User: The target is the ribonuclease VapC from Pseudomonadota: MRYVDTSVLLAYLTPEAGSLAAETFMVSSGEPLAISSWTEVELLSALGVKIRTRQLSKVSAHDVVDTYSRIVSPHLHRIDVDDADHRQAVILLEGWRTTLRASDGLHLAIAAAHEATVFTFDRGMASAGAMLGIPVQLLA
The starting binder is a nanobody: QVQLQESGGGLVQPGGSLRLSCAASGDISNAVYVGWYRQSPGKQRELVATIRRSGTIIHVYSVKGRFTISRENAKNAWYLQMNSLKPEDTGVYYCHAYFSDGTESWGQGTQVTVSS

Predicted complex (target, then binder):
């Protein structure tokens, strides 16, 4: 199972420097692609940032949401997040050996529980995965 | 309600090219996305490609690098350039549009046959 980090999903749905790599990954053959309900929360948050920084209009953000829900998400395995995932994220953050923020720790916890590899543009997440023994692949 | 008509289908040899066109009876500038689906014999209809009014494109895995979707709002039309065609691309191709008011339109389909 290939767990798609929000950074990759956002680059697939909106114009960014990584958009070509995100498209190549998202349309590649292989194990099923997955996201979680947490990924969807972060997507909406990231669209809000783009609106406030004038990178995206509200109309375009609504178009992104419609495209995601009608075109993209039906082809993704959607993982429900539960309290056990939050507890695992706390365990991953204990000891403070990584630079993980809470949101990233939750992604790693979810992926580990499903034996999934995380795919991300975030170097900090890739470094944390290596330290914690959780498979994380950095996309170029 | 906007009506859609496909054109450009036909019979082609493997490795060949076709260009599908979709003509809409009305304004598509407010379509959230427009696209192409296909249905192979005995299979469910599947997404081939969409293009949003922002210009962002989504392709299905099997067609990336071979098919290019484009959109001309001023002409109420969109296109699918299909290169390096394979026998597995054989099917009925439908154009589709989704509008901001939640309505959608489908064409009647055009046959694409890739045969050795």
């Amino acid at each position: 199972m290939r767990y798609v980090d929000t950074s990759v999903l956002l680059a697939y749905l909106t114009p960014e420097a990584g958009s070509l790599a995100a498209e190549t990954f998202m349309v590649s053959s292989g194990e099923p692609l997955a996201i979680s309900s947490w990924t969807e929360v972060e997507l909406l948050s990231a669209l809000g940032v783009k609106i406030r920084t004038r990178q995206l209009s509200k109309v375009s953000a609504h178009d992104v949401v419609d495209t995601y829900s009608r075109i993209v998400s039906p082809h993704l395995h959607r993982i429900d997040v539960d309290d056990a995932d939050h507890r695992q994220a706390v365990i991953l953050l204990e000891g403070w050996r990584t630079t993980l923020r809470a949101s990233d720790g939750l992604h790693l916890a979810i992926a580990a529980a499903h034996e999934a590899t995380v795919f991300t543009f975030d170097r900090g997440m890739a470094s944390a995965g290596a330290m914690l023994g959780i498979p994380v692949q950095l996309l170029a | 309600q906007v009506q859609l008509q496909e054109s450009g289908g036909g019979l082609v040899q493997p490795g060949g090219s076709l260009r599908l066109s979709c003509a809409a009876s009305g304004d598509i500038s407010n379509a959230v996305y427009v696209g192409w689906y296909r249905q192979s014999p005995g299979k469910q209809r599947e997404l081939v490609a969409t293009i949003r009014r922002s210009g962002t494109i989504i392709h299905v895995y099997s067609v990336k690098g071979r098919f290019t979707i484009s959109r001309e709002n001023a002409k109420n039309a969109w296109y699918l350039q299909m290169n390096s065609l394979k026998p597995e691309d054989t099917g009925v191709y439908y154009c589709h549009a989704y509008f901001s008011d939640g309505t959608e339109s489908w064409g009647q389909g055009t046959q694409v046959t890739v045969s050795s």
How does it sit?

Reply: The structures and binding effects described here are computed, not measured. Numbering runs sequentially along each chain rather than by an antibody scheme.

The binder lies mostly against helices. Along the target's stretch from D63 to I71, binder R53 forms a salt bridge with D63, while binder Y33, Y98 and E104 gather around R70. Binder R52 and I58 reach the target's L13 and Y12, and binder H59 and K64 meet its E23.

User: What happens with Y33Q and H59Y? In CDR1, Y33 hydrogen-bonds to target R70 and rests on I71, and in CDR2, H59 hydrogen-bonds to target E23.

Reply: The pair is a predicted loss, and the variant cannot be placed reliably. Glutamine lacks the ring that covers I71, and tyrosine may be too long to reproduce histidine's bond. Either could be responsible.

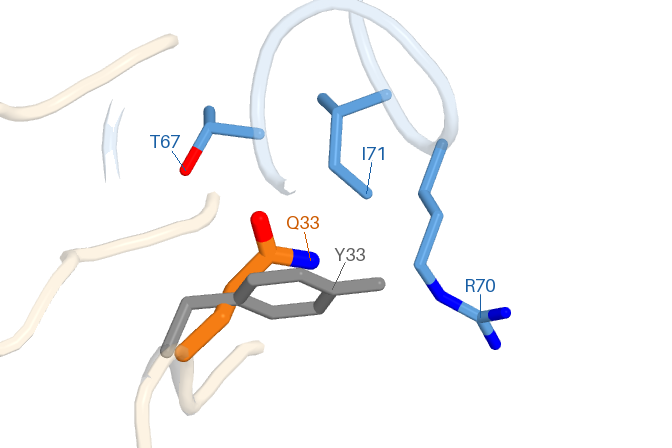
Y33Q laid onto the starting pose near target T67, R70 and I71, with the old side chain gray, the new one orange and target residues blue. Here and below, any dashes link polar atoms that lie close in one sampled model; some don't hold up in repeat predictions, and the text doesn't count them.

User: And V32Y with T56Y? V32 in CDR1 lies against target D63, while T56 in CDR2 only grazes target P15.

Reply: Predicted affinity is lower, with no dependable binding geometry. Two large rings replacing small side chains may crowd the interface.

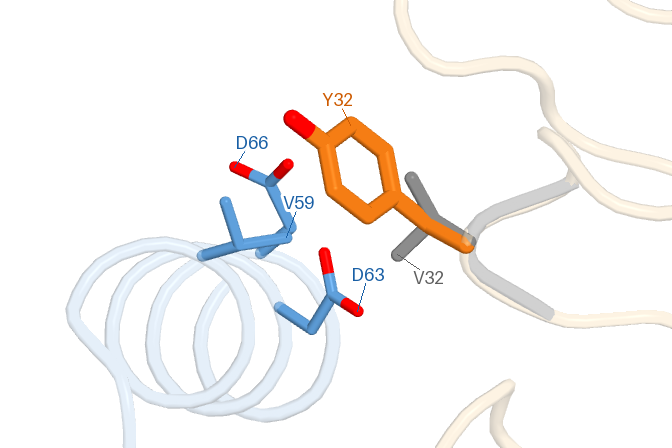
V32Y overlaid on the starting pose beside target V59, D63 and D66.

User: Suppose T56Y, next to target P15, comes with R52Y. R52 in CDR2 hydrogen-bonds to the backbone of target L13 and contacts L13 and T67.

Reply: Computed binding goes down, and the pose is uncertain. A rigid ring probably cannot follow arginine's path to that backbone, though T56Y could also contribute.

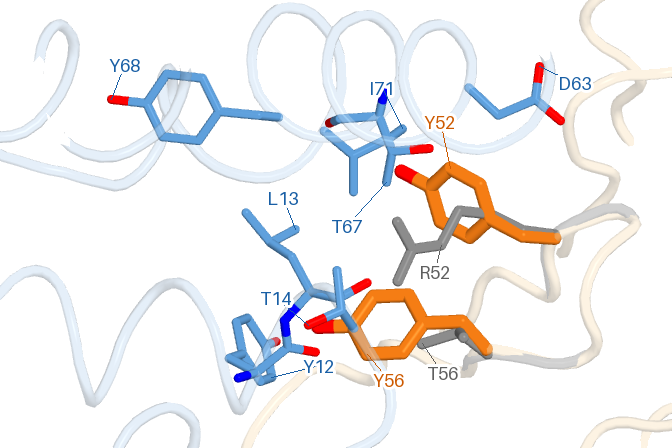
R52Y and T56Y on the starting pose, with target L13, T14, D63 and T67.

User: What about I58V and Y98E? I58 in CDR2 touches target Y12, and Y98 in CDR3 lies across target D66 and R70.

Reply: This variant is a poorer predicted binder, without a trustworthy placement. Valine offers Y12 less surface, and glutamate, although it could pair with R70, may be repelled by D66.

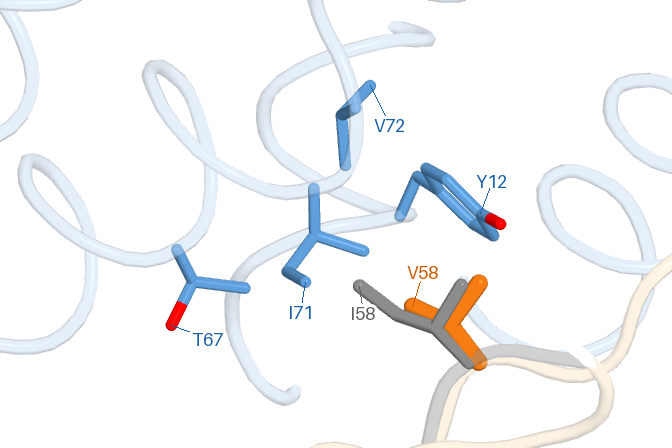
I58V superimposed on the starting pose among target Y12, T67, I71 and V72.

User: How does E104R fare? E104 in CDR3 forms a salt bridge with target R70.

Reply: It is predicted to be damaging, and no clear pose emerges. The likely cause is that an attractive pair becomes two neighbouring positive charges.

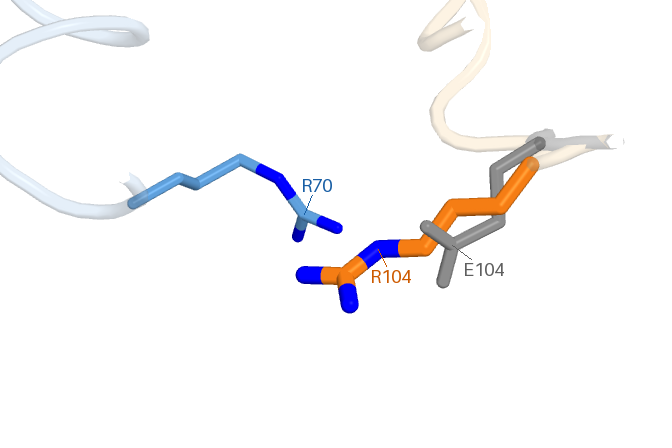
E104R laid onto the starting pose next to target R70.

User: What if T56V and Y98W replace the threonine near target P15 and the tyrosine on target D66 and R70?

Reply: Together they give a predicted loss and leave the docking unresolved. Valine keeps threonine's shape without its hydroxyl, while tryptophan is broader than tyrosine and may fit less well. This variant cannot separate the two effects.

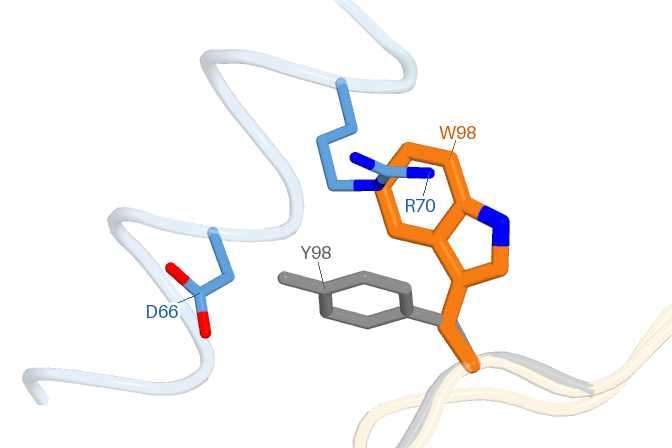
Y98W overlaid on the starting pose with target D66 and R70.

User: Does R52H with Y98L change things? The arginine meets target L13 and T67, and the tyrosine covers target D66 and R70.

Reply: Predicted affinity falls, and the new contacts are uncertain. Histidine has less reach than arginine, and leucine lacks the flat face that suits lying along R70. Either might weaken the fit.

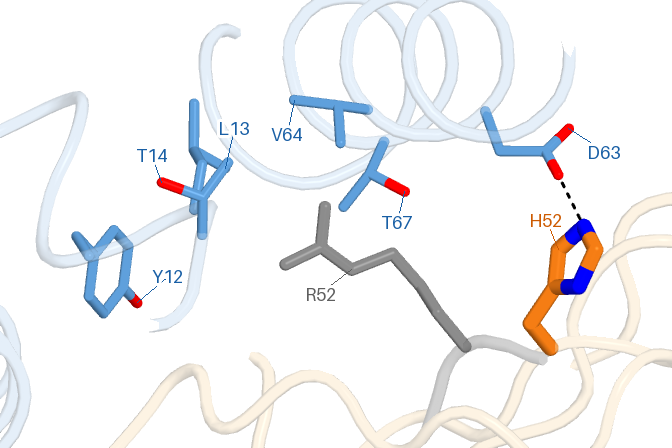
R52H with target Y12, L13, D63, V64 and T67.

User: Consider Y33L and R52W, which replace the ring on target R70 and I71 and the arginine at target L13 and T67.

Reply: Computed binding drops, with no convincing arrangement of the complex. Leucine cannot make the hydrogen bond to R70, and tryptophan may be too bulky at position 52.

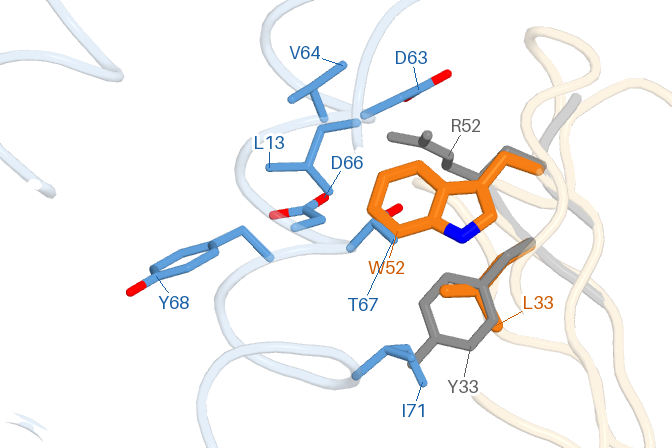
R52W and Y33L on the starting pose, near target L13, D63, T67 and I71.

User: What do R52K and R53N do? R52 bonds to the target's L13 backbone, and its CDR2 neighbour R53 pairs with target D63.

Reply: They make a poorer predicted binder whose position is unclear. Neutral asparagine cannot keep the salt bridge, and lysine retains arginine's charge but not its hydrogen-bonding geometry. Either difference could matter.

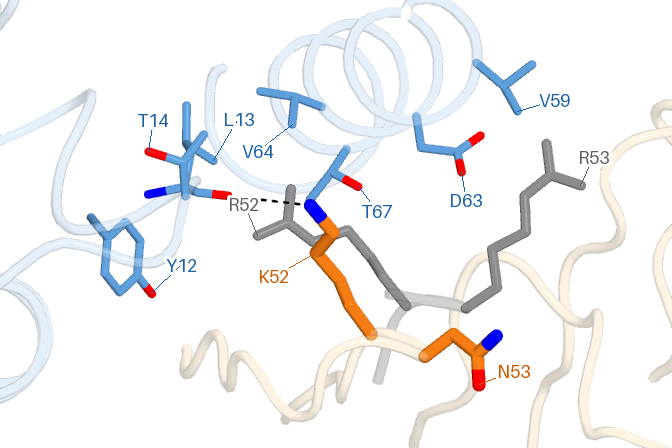
R52K and R53N with target L13, V59, D63, V64 and T67.

User: And if R52K, at target L13 and T67, is paired with Y98E, at target D66 and R70?

Reply: The combination is predicted to be damaging and yields no reliable pose. Keeping R53 does not rescue this variant, but glutamate near D66 is a possible liability, so lysine's own effect remains unknown.

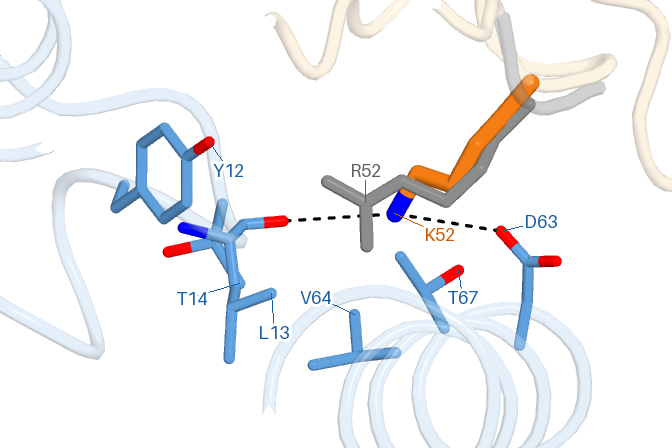
R52K among target Y12, L13, D63, V64 and T67.

User: How about Y98W alone, changing just the ring that lies on target D66 and R70?

Reply: Predicted affinity is lower, and the placement is doubtful. Being aromatic is apparently not enough here, so tyrosine's size or hydroxyl may matter. This edit could also account for the earlier loss alongside T56V.

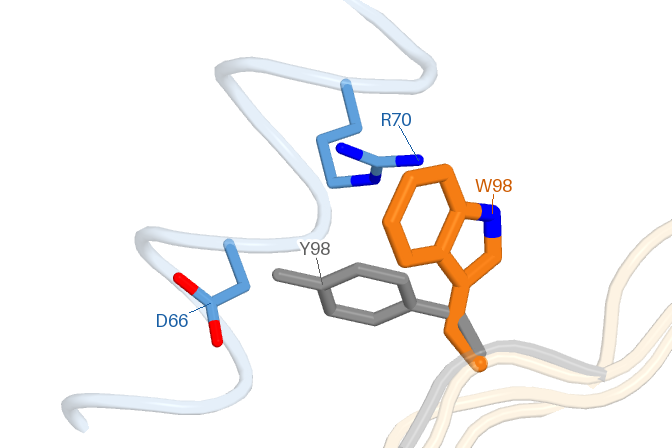
Y98W superimposed on the starting pose beside target D66 and R70.

User: What comes of I57Y? I57 in CDR2 makes only glancing contact with target E23.

Reply: It brings a predicted loss, with no well-defined pose. So faint an original contact does not explain the result, though the ring might disturb the shape of CDR2.

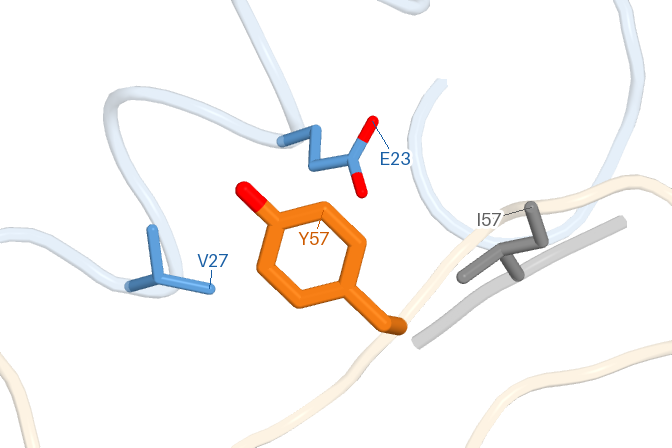
I57Y with target E23 and V27.

User: And V32L, at the valine resting against target D63?

Reply: Computed binding goes down, and the binder's orientation is uncertain. Leucine is only one carbon larger, which suggests that space is tight or that valine's branching near the backbone helps shape CDR1.

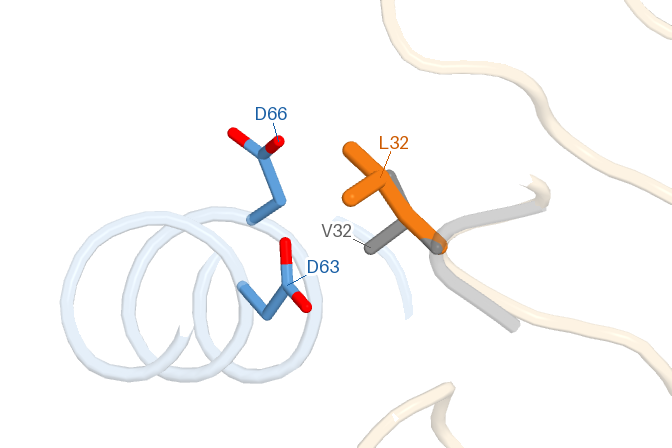
V32L overlaid on the starting pose near target D63 and D66.

User: What about Y33E with I58V? Y33 engages target R70 and I71, and I58 touches target Y12.

Reply: This is a poorer predicted binder, again lacking a dependable pose. Glutamate could attract R70, but both edits remove nonpolar surface, which may cost more. The starting sequence is still the best design so far.

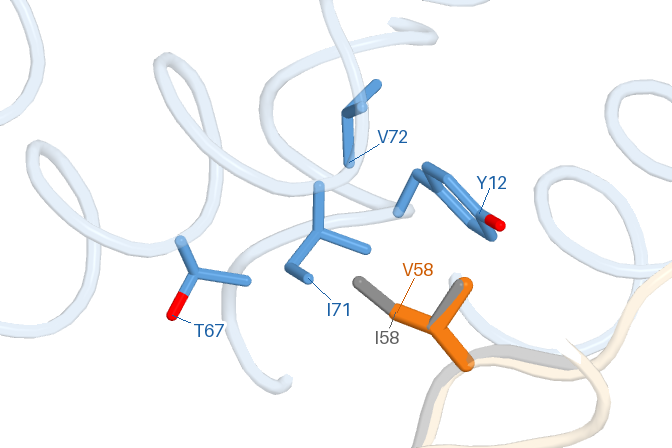
I58V laid onto the starting pose with target Y12, T67, I71 and V72.

User: How do T56M and I57K fare? The old residues just brush target P15 and E23, respectively.

Reply: They give a large predicted gain, and both are carried forward in the best design so far. M56 settles against the target's loop residues T14 and P15, while K57 still only skims E23. Two hydrogen bonds disappear, from binder H59 to target E23 and from binder K64 to target T24.

Methionine's flexible, nonpolar chain plausibly reaches surface that threonine cannot, and lysine may add a loose attraction to E23. Neither edit appears alone, so the credit belongs to the pair.

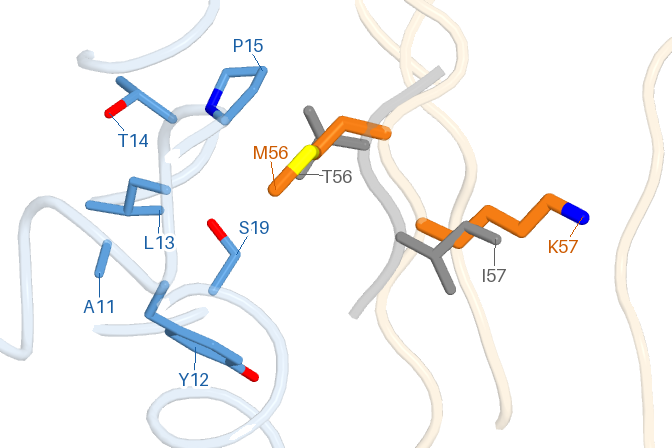
T56M and I57K with target A11, Y12, L13, T14, P15 and S19.

User: On that design, what do V32K and I58Y do? V32 contacts target D63, and I58 now touches both Y12 and I71 of the target.

Reply: Predicted affinity is far lower, the pose is unreliable, and neither edit is kept. Lysine might complement D63, but like leucine and tyrosine it is larger than valine. A ring at 58 may also crowd Y12 and I71.

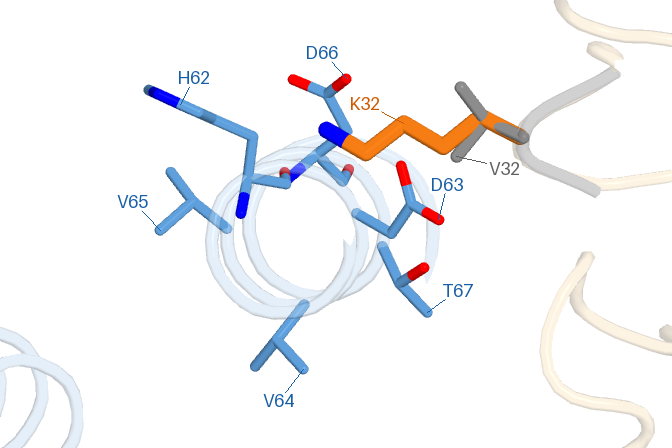
V32K overlaid on the earlier design's pose beside target H62, D63, D66 and T67.

User: What happens with R52M? In the best design so far, R52 hydrogen-bonds to the target's L13 backbone and leans on T67.

Reply: It is predicted to be strongly advantageous and joins the best design so far. M52 gives up the hydrogen bond and nestles against target D63, V64 and T67. Binder Y33 gains contact with T67, while binder K64 loses its packing against target E23.

The backbone bond is evidently dispensable in this design. A slim, flexible, uncharged chain probably fits this helix face without the cost of burying a charge. That agrees with the losses involving lysine or rings here, although those variants all carried a second edit and lacked M56 and K57.

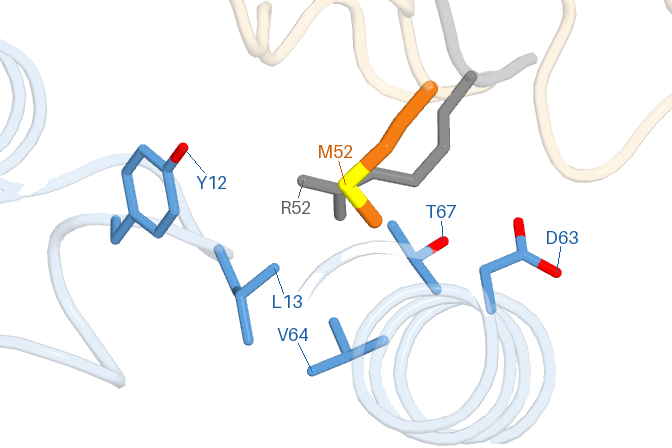
R52M with target Y12, L13, D63, V64 and T67.

User: And Y98E on this design, where Y98 still lies on target D66 and R70?

Reply: The result is a large predicted loss with no credible pose, so tyrosine stays. Glutamate removes the ring and adds negative charge near target D66 and binder E104. Since tryptophan also loses here, fit probably matters as well as charge.

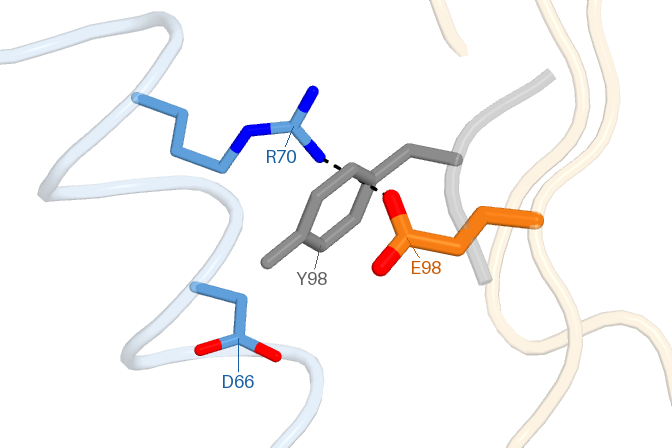
Y98E with target D66 and R70.

User: Which design is best overall?

Reply: The one carrying R52M, T56M and I57K, a far better predicted binder than the start: QVQLQESGGGLVQPGGSLRLSCAASGDISNAVYVGWYRQSPGKQRELVATIMRSGMKIHVYSVKGRFTISRENAKNAWYLQMNSLKPEDTGVYYCHAYFSDGTESWGQGTQVTVSS

Its interface is modelled with confidence. In this final model, binder H59 again hydrogen-bonds to target E23, and binder K64 forms a salt bridge with it. Binder M56 also reaches target L13, and framework residue Y61 lies along target V27, S28 and S29.

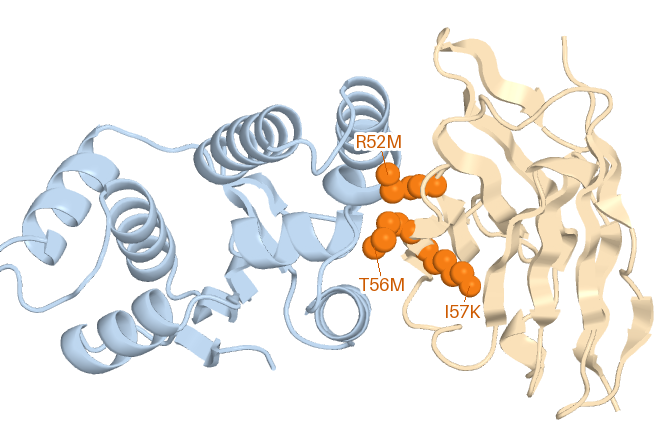
The whole final complex, with the target pale blue, the binder pale orange and the side chains that differ from the start as orange spheres.

User: So what does this target want from a binder?

Reply: The predictions favor flexible, nonpolar side chains in CDR2: methionine at 52 against target D63, V64 and T67, and methionine at 56 against L13, T14 and P15, the latter supported only together with K57.

Around target R70, they favor tyrosine at 98 and an acid at 104, with valine at 32 beside target D63. They also support keeping Y33 on target R70 and I71, R53 opposite D63, I58 on Y12 and I71, and H59 at E23, though these four change only in paired edits.

The edits to avoid, by the same predictions, are enlarging V32, placing tyrosine at 57, swapping Y98 for tryptophan or glutamate, and putting a positive charge at 104. Every variant with a new ring in CDR2 is a predicted loss, so added contact looks more promising from a side chain that can bend to the surface.